# Reading a Helical Epitope on a Bacterial VOC Family Protein

The target is a VOC family protein from bacteria, and the binder is an antibody Fv with a heavy chain (HC) and a light chain (LC). Residues are numbered sequentially along each chain as shown.

Target sequence: MIHSSTLKPQAVKFVLMASDMDRAVAFYRDVLGFDESFTTPHWSELRFGDAVLGLHGGGDGSRAQTGLSIQYGDVAQAYAAALVAGATPIQVPEQREGEPIILATLADTEGNVIMFTQYVG

Starting design, HC and LC: VH: EVQLVESGGGLVKPGGSLRLSCAASGFTVSKYFMHWVRQAPGKGLEWVSSIYRYGGAIYYADSVKGRFTISRDNSGNSLFLQMNSLRVEDTAVYYCARGYYEIIGGKFSYWLDNWGQGTLVTVSS VL: QSVLTQTPSASGTPGQRVTISCSGSRSLINSNPVYWFQQFPGAAPQLLIYRNDKRPSGVPARFSGSKSDTSASLAISGLRSEDEAHYYCAALEVTKMQTVFGGGTKVTVL

Computed backbone of the complex, before any changes:
């Protein structure tokens, strides 16, 4: 089946808010393991493979759902690292019933609600 | 030079309250995760409470939960432990300690790198 | 319940090698880096070993650490009278975000 659209995206970016840009960049780069592309006070980008994370300046620190999910080999370790670095726990790592996935939920240093997962099956 | 100085210890009767302070210098308390650790006379070290960076998560040992409150004051660069409903078994030297972590090659490592000299709390009838 | 178990005492003569063990569950010791404190009588603990086997600046090379799946060890080679102290192992139990200390080992220099 041929897709009827001729539109072709050049990139897809996941956008999060930052109230303290340097803190937000350091959190995703140094704690969560993304590679920094560039940083400005109003917009910064980090990467992991083809995934692009955009940090938008002007955040107010309020908690907001983002839909960002980051998979780690050891979610308990990743969750602990995030918490000691200043993230706020929402749901501790827990395996969902009937699924080969351990899932945790937290707010980052800027209030963005994100999810960590670990495949165990 | 990193320094931690505890104060506020003393003699108190069971059921009483004390507020411990830890004055920090050489670093910004809110940018680190901080701990209270106690040591009863002749005994080992016991973790009491932690407060993580940037107003992050707070944790308590089960033995003190509901009675003790950890907090910090950014303007005074200080850590506090409010101790209520004190019991004889809370008698100990109370230490303030700074946490440190590294992530190298995807491996998370954590330890306590600096300690104050402690303040003695005696709970006795 | 996360527990680190240390032998309560160890002794040696000057120049000897003394080894202190610290044991616990696989989920505590294998999964979390172990660190060690030295505590002299009447003094606060001081960091001696971190990340299982790393020495902070100023700690002599005669102190060394190692770890297996359920056990960590601190070794003191070339024992000196000033090494007489209590030694504690510790780890962060990440599922509860709680620091666990061993019961301590008193090292006596004969």
């Amino acid at each position: 089946m041929i897709h009827s659209s001729t539109l072709k995206p050049q990139a897809v970016k996941f956008v999060l808010m930052a109230s303290d840009m340097d803190r937000a960049v350091a959190f995703y780069r140094d704690v969560l393991g993304f590679d920094e592309s560039f940083t400005t006070p109003h917009w910064s980008e980090l990467r992991f493979g083809d995934a692009v994370l955009g940090l938008h300046g002007g955040g107010d620190g309020s908690r907001a759902q983002t839909g960002l999910s980051i998979q780690y080999g050891d979610v308990a370790q990743a969750y602990a690292a995030a918490l000691v670095a200043g993230a706020t726990p929402i749901q501790v790592p827990e395996q969902r019933e009937g699924e080969p996935i351990i899932l945790a939920t937290l707010a980052d240093t800027e209030g963005n609600v994100i999810m960590f997962t670990q495949y165990v099956g | 030079e990193v320094q931690l100085v505890e104060s506020g210890g003393g003699l108190v009767k069971p059921g009483g309250s004390l507020r411990l302070s830890c004055a920090a210098s050489g670093f910004t308390v809110s940018k680190y995760f901080m701990h209270w650790v106690r040591q009863a006379p002749g005994k080992g070290l016991e973790w009491v409470s932690s407060i993580y960076r940037y107003g992050g998560a707070i944790y308590y040992a089960d033995s003190v939960k509901g009675r003790f409150t950890i907090s910090r004051d950014n303007s005074g660069n200080s850590l506090f432990l409010q101790m209520n409903s004190l019991r004889v078994e809370d008698t100990a030297v109370y230490y303030c300690a700074r946490g440190y972590y590294e992530i190298i090659g995807g491996k998370f490592s954590y330890w306590l790198d600096n300690w104050g000299q402690g303040t003695l709390v005696t709970v006795s009838s | 319940q996360s527990v680190l178990t240390q032998t309560p005492s160890a002794s040696g003569t000057p120049g000897q090698r003394v080894t202190i063990s610290c044991s616990g569950s696989r989920s505590l010791i294998n999964s979390n880096p172990v660190y060690w404190f030295q505590q002299f009588p009447g003094a606060a603990p001081q960091l001696l070993i971190y990340r299982n086997d790393k020495r902070p600046s100023g700690v002599p090379a005669r102190f060394s650490g190692s770890k297996s799946d359920t056990s960590a060890s601190l070794a003191i080679s070339g024992l000196r009278s000033e090494d007489e102290a209590h030694y504690y192992c510790a780890a962060l139990e990440v599922t509860k975000m709680q620091t666990v200390f061993g019961g301590g080992t008193k090292v006596t220099v004969l």

What does the binder face? Mostly a helix running from Ala76 to Ala85 of the target, rich in small alanines, with Leu83 and Val84 as its larger nonpolar side chains. Arg23, Asp30 and Val31 lie on other helical segments nearby, and the edge is formed by Gly86, Ala87, Thr88, Pro89 and Thr109.

In the starting design, HC Phe33, Tyr52, Tyr101, Phe108 and Tyr110 all meet target Val84. HC Ile103 rests against Val31, HC Tyr54 against Arg23, HC Arg53 against Ala85 and HC Ala57 against Pro89. From the light chain, Val94 and Met97 cover the alanine side of the helix, while the backbone of Ser31 hydrogen-bonds to Gln77.

The structures are models, and each effect below comes from comparing the interface scores a structure predictor gives them; nothing here is measured. The starting design is the first current lead.

## 1. HC Arg53→Phe / Tyr54→Arg

Problem: Two neighbours in CDR-H2 change together: Arg53 becomes aromatic and Tyr54 becomes positively charged. How does the edge of the site respond?

Solution: The mutant is inferior by the score, and the current lead stays. In the lead, Arg53 lies on target Ala85 and Tyr54 on target Arg23. The mutant's placement is too uncertain to show what replaces them. Putting Arg54 near Arg23 may bring like charges together, but the pair cannot tell us which mutation does the damage.

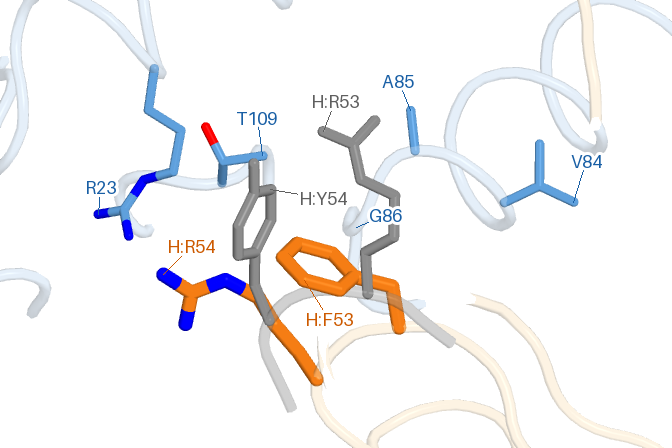
HC Arg53→Phe / Tyr54→Arg beside target Arg23, Ala85 and Thr109, with the old side chains gray, the new ones orange and the target's residues blue. Dashes in these pictures mark polar contacts in a single prediction; the discussion ignores those that don't recur across predictions.

## 2. HC Tyr101→Arg

Problem: Tyr101, in CDR-H3, touches target Val84 and Ala85. Can a long, charged side chain take its place?

Solution: This mutation is predicted to be severely harmful, so the lead is unchanged. Tyr101 offers an aromatic ring to two nonpolar side chains. Arginine brings a charge to that surface, which neither valine nor alanine can balance; that is a likely reason for the loss. No reliable new contacts can be read from the model.

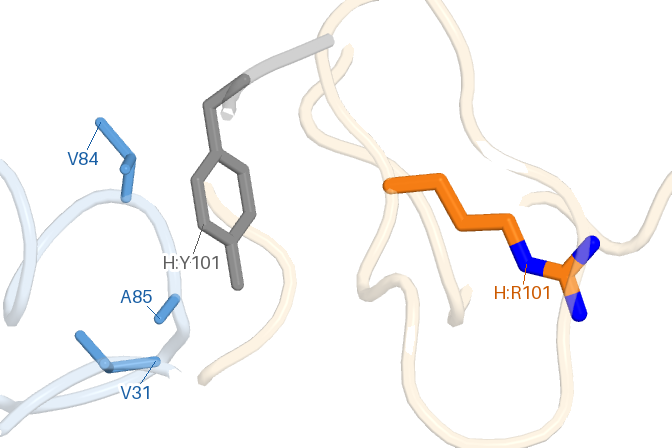
HC Tyr101→Arg laid onto the earlier design's pose, near target Val31, Val84 and Ala85.

## 3. HC Arg53→His

Problem: Arg53 returns, this time on its own, as histidine. Is a shorter, ring-shaped side chain enough over target Ala85?

Solution: A large predicted loss follows, and the current lead keeps Arg53. The arginine's contact with Ala85 is no longer seen with any confidence. Histidine has less reach than arginine, which may matter here, though a single contact with a small alanine hardly accounts for so large an effect.

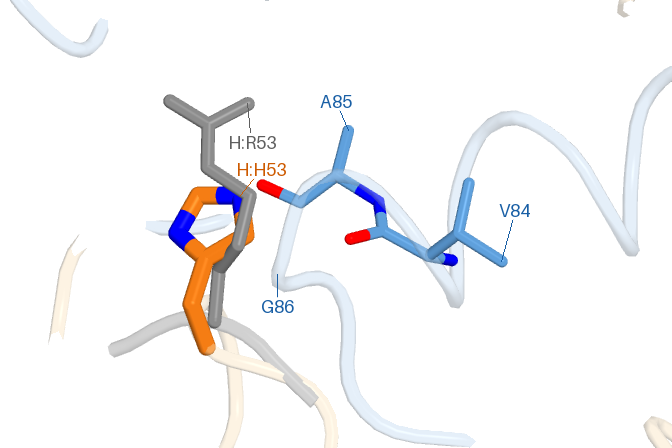
HC Arg53→His laid onto the earlier design's pose, near target Val84, Ala85 and Gly86.

## 4. LC Met97→Trp

Problem: On the light chain, Met97 in CDR-L3 sits against target Ala80 and Leu83. Would a much larger aromatic cover more of the helix?

Solution: By the score the mutant is far inferior, and Met97 stays in the lead. Methionine is slim and flexible, and it already meets both residues. Tryptophan is bulkier and more rigid, so the likeliest trouble is lack of room. The model gives no dependable position for the new ring.

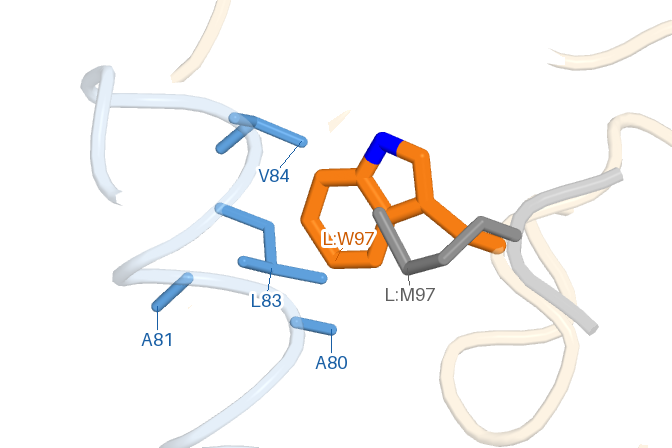
LC Met97→Trp laid onto the earlier design's pose, near target Ala80, Ala81, Leu83 and Val84.

## 5. HC Tyr54→Lys

Problem: Tyr54 lies on target Arg23. What happens when it alone becomes lysine?

Solution: The mutation is predicted to be very harmful, and the lead carries on unchanged. Here the chemistry is easy to follow: tyrosine can lie against an arginine without opposing its charge, whereas lysine is positive like Arg23. Repulsion is a reasonable inference, and it would also fit the earlier arginine at this position, although that one came with a partner.

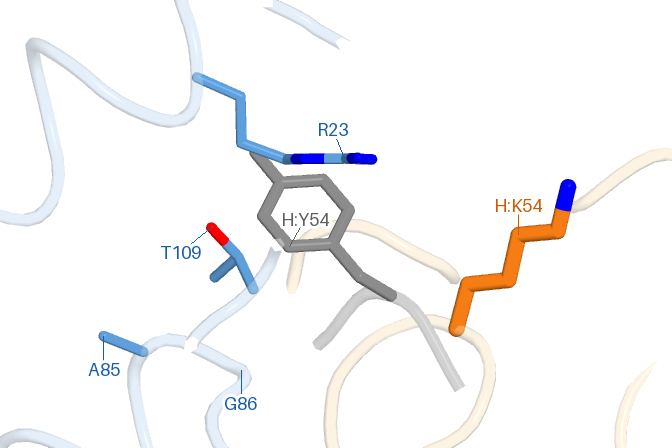
HC Tyr54→Lys laid onto the earlier design's pose, near target Arg23, Ala85, Gly86 and Thr109.

## 6. HC Phe108→Thr

Problem: Phe108, in CDR-H3, spans target Ala80, Ala81 and Val84. Can a small, partly polar residue hold that ground?

Solution: It is predicted to cost a great deal, so Phe108 remains. Three nonpolar target residues share this one ring. Threonine is much smaller and carries a hydroxyl, so it probably leaves part of that surface uncovered. The mutant's own contacts are not modelled confidently.

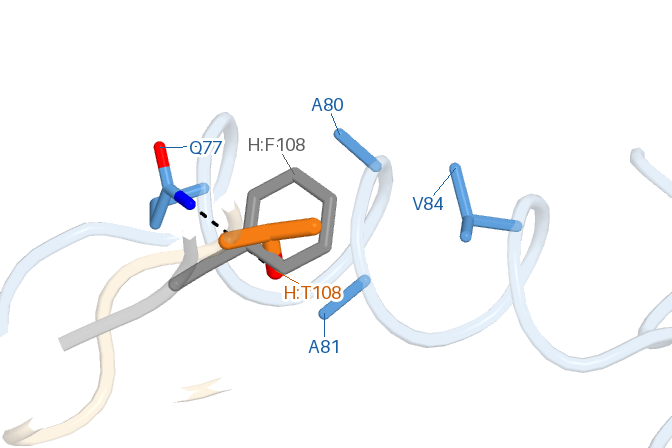
HC Phe108→Thr near target Gln77, Ala80, Ala81 and Val84.

## 7. LC Ser31→Ala

Problem: Ser31, in CDR-L1, hydrogen-bonds to target Gln77 through its backbone. If the side chain loses only its hydroxyl, does anything change?

Solution: There is a predicted loss, plain but not among the largest, and the lead keeps serine. Alanine still has the backbone groups that such a bond uses, so the old contact does not explain the result. With the mutant's pose uncertain, the cause stays open.

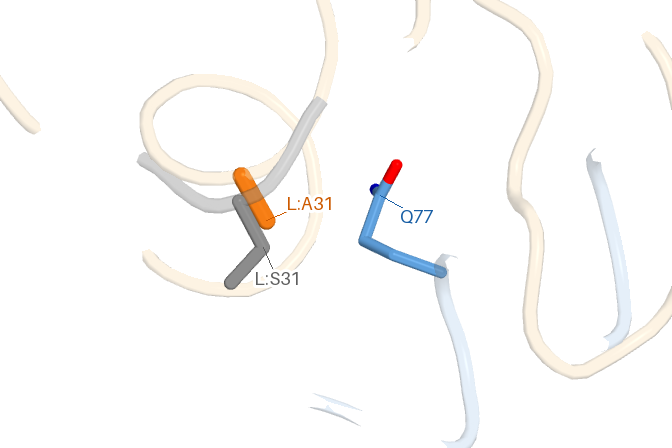
LC Ser31→Ala near target Gln77.

## 8. HC Tyr101→Leu / Phe108→Gly

Problem: Two CDR-H3 aromatics go at once. Tyr101 becomes leucine, still nonpolar, and Phe108 becomes glycine, with no side chain at all. What is left over the helix?

Solution: The double mutant is far inferior by the score and is set aside. Tyr101 had been meeting Val84 and Ala85, and Phe108 had been meeting Ala80, Ala81 and Val84. Losing both rings plausibly strips much of the nonpolar cover from the helix. How the loss divides between the two mutations cannot be said.

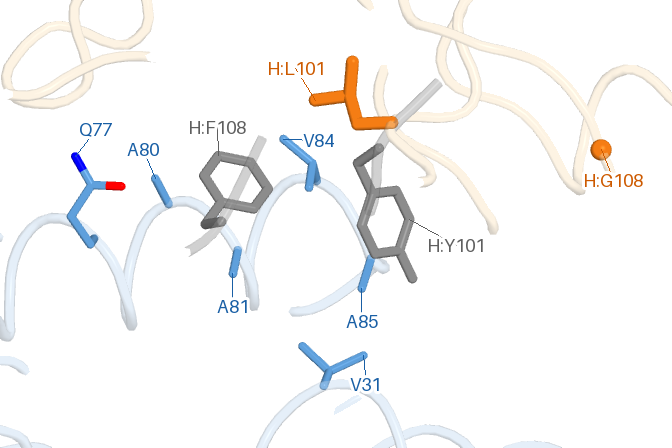
HC Tyr101→Leu / Phe108→Gly laid onto the earlier design's pose, near target Ala80, Ala81, Val84 and Ala85.

## 9. HC Gly56→Tyr / Tyr110→Asn

Problem: Gly56 in CDR-H2 only grazes target Gly86 and Ala87, while Tyr110 in CDR-H3 rests on Val84. Can a ring gained at one position pay for a ring lost at the other?

Solution: Apparently not: a large predicted loss results, and the lead is retained. Asparagine is smaller and more polar than tyrosine, a poor match for Val84, while Tyr56 adds bulk where there was none. Either change could contribute, and this mutant does not separate them.

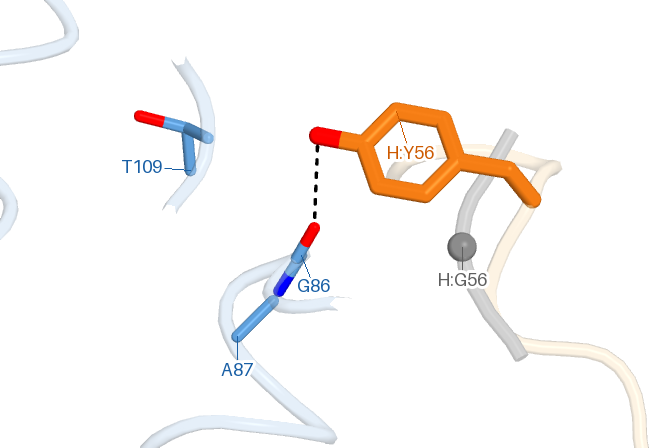
HC Gly56→Tyr near target Gly86, Ala87 and Thr109.

## 10. HC Ala57→Trp

Problem: Ala57, in CDR-H2, makes a small contact with target Pro89. Would the largest side chain of all make a better one?

Solution: The mutant is inferior by the score, and alanine stays. Tryptophan could in principle stack on a proline, but it needs far more space than alanine. Crowding is the simplest inference, and no confident new contact appears to offset it.

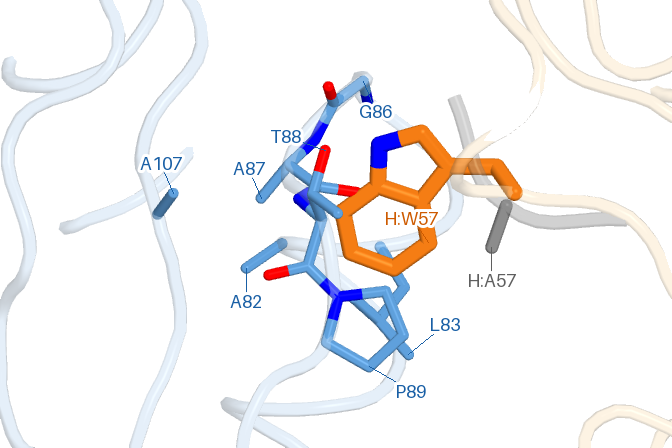
HC Ala57→Trp laid onto the earlier design's pose, near target Leu83, Ala87, Thr88 and Pro89.

## 11. HC Tyr101→His

Problem: Position 101 comes up again, now with histidine. Is an aromatic ring of any kind sufficient against Val84 and Ala85?

Solution: No; the mutation is predicted to be strongly harmful, and the lead still has Tyr101. Histidine keeps a ring, but a smaller and more polar one. That probably suits two nonpolar neighbours less well, in line with the result for arginine here.

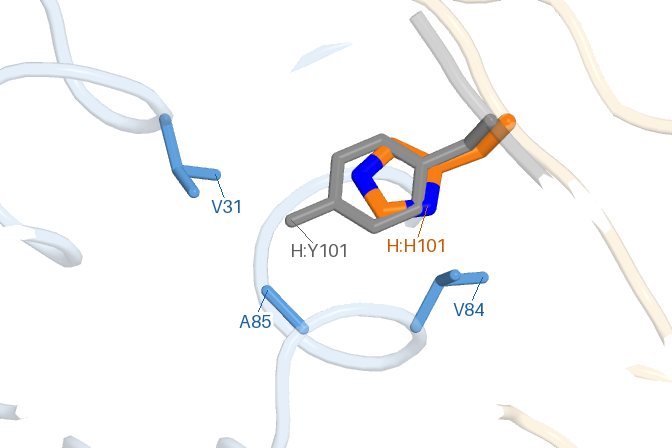
HC Tyr101→His near target Val31, Val84 and Ala85.

## 12. HC Arg53→Lys / Phe108→Gln

Problem: Arg53 becomes lysine, which keeps the positive charge, and Phe108 becomes glutamine, which swaps a ring for a polar chain. Does the pair hold the site?

Solution: It is far inferior by the score, so neither mutation is carried forward. Glutamine's polar end is a doubtful partner for Ala80, Ala81 and Val84, where phenylalanine had been. Lysine's share, over Ala85, is unknown, because the two changes arrive together.

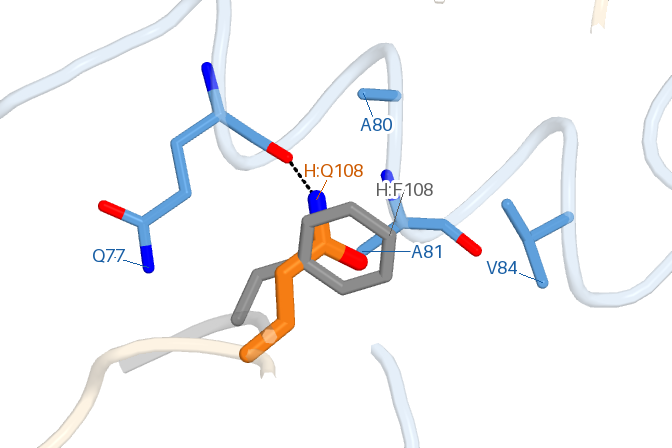
HC Phe108→Gln near target Gln77, Ala80, Ala81 and Val84.

## 13. HC Ile103→Arg / LC Ser31→Val

Problem: HC Ile103 sits on target Val31, with the acidic Asp30 next door. Could an arginine there do better, while LC Ser31 becomes valine?

Solution: A large predicted loss says otherwise, and the lead does not move. Isoleucine matches the nonpolar Val31, and arginine gives up that match; any attraction to Asp30 evidently does not rescue the pair. Valine at LC 31 may also contribute, so the blame stays shared.

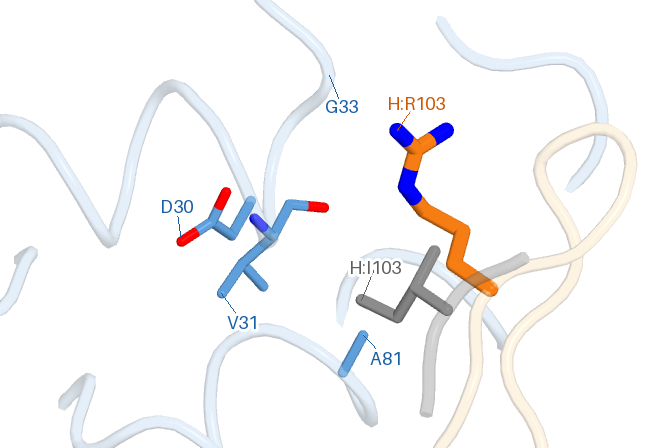
HC Ile103→Arg near target Asp30, Val31, Gly33 and Ala81.

## 14. HC Tyr32→Ser

Problem: Tyr32, in CDR-H1, has no steady contact with the target. Can shrinking it to serine matter at all?

Solution: Yes: the mutant is far superior by the score and becomes the current lead. Ser32 does not touch the target steadily either. Elsewhere, the backbone of HC Arg53 gains a hydrogen bond with the backbone of target Val84, while HC Ala57 lets go of Pro89. An indirect effect through the smaller side chain is possible, but the contacts do not prove it.

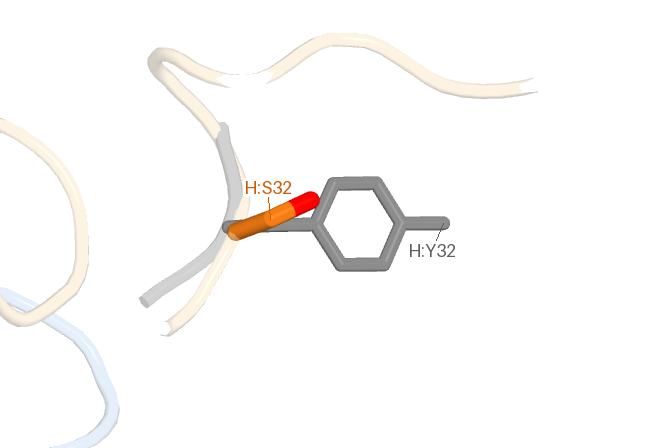
HC Tyr32→Ser, with no target residue close enough to be drawn.

## 15. HC Phe108→Tyr

Problem: With Ser32 now in the lead, Phe108 gains a single hydroxyl by becoming tyrosine. Is so small a change harmless?

Solution: Far from it; the predicted loss is large, and Phe108 stays. The ring itself is kept, so aromaticity alone is not enough. The added polar group probably fits badly against Ala80, Ala81 and Val84, though the mutant's uncertain pose prevents a closer look.

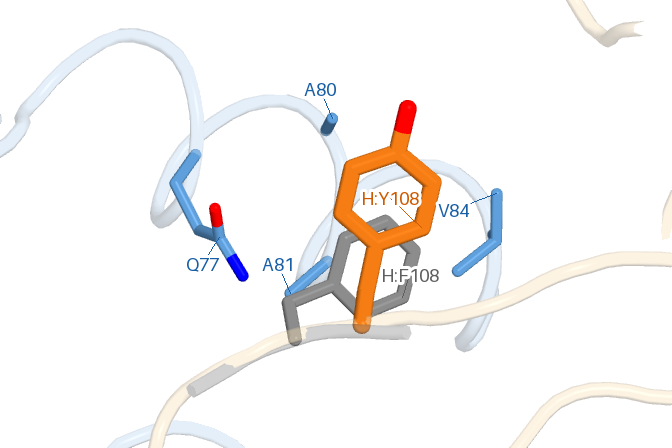
HC Phe108→Tyr near target Gln77, Ala80, Ala81 and Val84.

## 16. LC Glu93→Asp

Problem: Glu93, in CDR-L3, makes no steady target contact. What follows if it is shortened to aspartate, with its negative charge kept?

Solution: A predicted gain follows, and this mutant becomes the current lead, carrying HC Ser32 with it. Asp93 has no steady contact with the target either, and no other contact is seen to change. The contacts therefore leave the improvement unexplained.

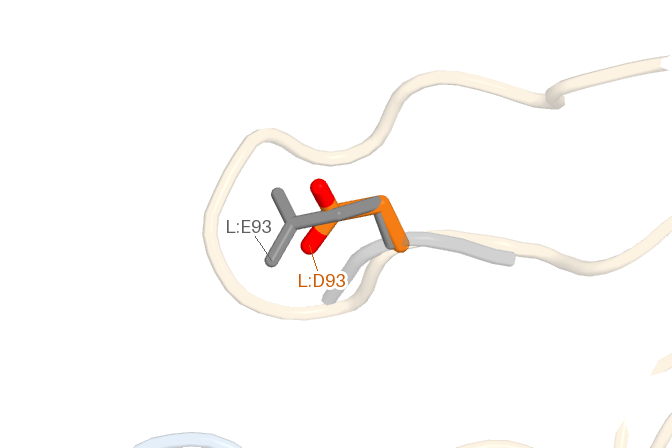
LC Glu93→Asp, with no target residue close enough to be drawn.

## 17. HC Phe33→Ser / Tyr52→Phe

Problem: Two residues on target Val84 change together. Phe33 in CDR-H1 shrinks to serine, and Tyr52 in CDR-H2 loses its hydroxyl. Can the site spare one ring if the other becomes less polar?

Solution: The pair is predicted to be helpful, and it becomes the current lead. Ser33 now only brushes Val84, but Phe52 still covers it. LC Asn32 gains a hydrogen bond to target Gln77, while the Arg53 backbone bond to Val84 and Ala57's contact with Leu83 disappear. A nonpolar ring at 52 suits valine, but the gain belongs to the pair.

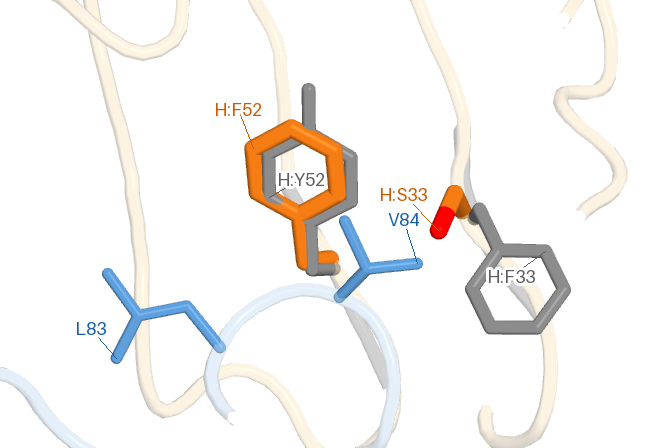
HC Phe33→Ser / Tyr52→Phe near target Leu83 and Val84.

## The final design

The last lead is the best design overall, far superior to the starting one by the score. It carries HC Tyr32→Ser, HC Phe33→Ser, HC Tyr52→Phe and LC Glu93→Asp.

Final design, HC and LC: VH: EVQLVESGGGLVKPGGSLRLSCAASGFTVSKSSMHWVRQAPGKGLEWVSSIFRYGGAIYYADSVKGRFTISRDNSGNSLFLQMNSLRVEDTAVYYCARGYYEIIGGKFSYWLDNWGQGTLVTVSS VL: QSVLTQTPSASGTPGQRVTISCSGSRSLINSNPVYWFQQFPGAAPQLLIYRNDKRPSGVPARFSGSKSDTSASLAISGLRSEDEAHYYCAALDVTKMQTVFGGGTKVTVL

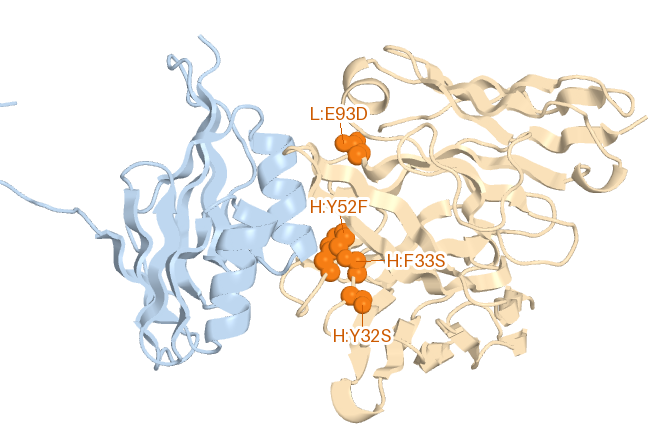
The whole final complex, with the target pale blue, the binder pale orange and the side chains that differ from the start shown as orange spheres.

## What this target wants from a binder

What do the predictions favor? First, nonpolar cover for the helix. HC Phe108 is the clearest case: threonine and tyrosine each fail there alone, and glycine and glutamine fail in pairs, so a ring without a polar group looks best over Ala80, Ala81 and Val84. At HC 101, tyrosine is favored over arginine and histidine; leucine has been seen only alongside the loss of Phe108. HC Phe52 and Tyr110 also cover Val84, but their mutations came in pairs, so their separate worth is less certain. The same caution applies to HC Ile103 on Val31.

Second, respect for charge and space. Near target Arg23, HC Tyr54 is favored and lysine is not. HC Arg53, over Ala85 and Gly86, is better left alone than made histidine. LC Met97 and HC Ala57 are both predicted to suffer when replaced by tryptophan, so bulk is best avoided at those two positions.

Third, attention to Gln77. In the final model the backbone of LC Ser31 and the side chain of LC Asn32 both hydrogen-bond to it, and keeping Ser31 is favored even though its side chain's role is unclear.

Finally, positions without steady contacts still deserve a look: HC Ser32 and LC Asp93 both bring predicted gains that direct contact does not explain.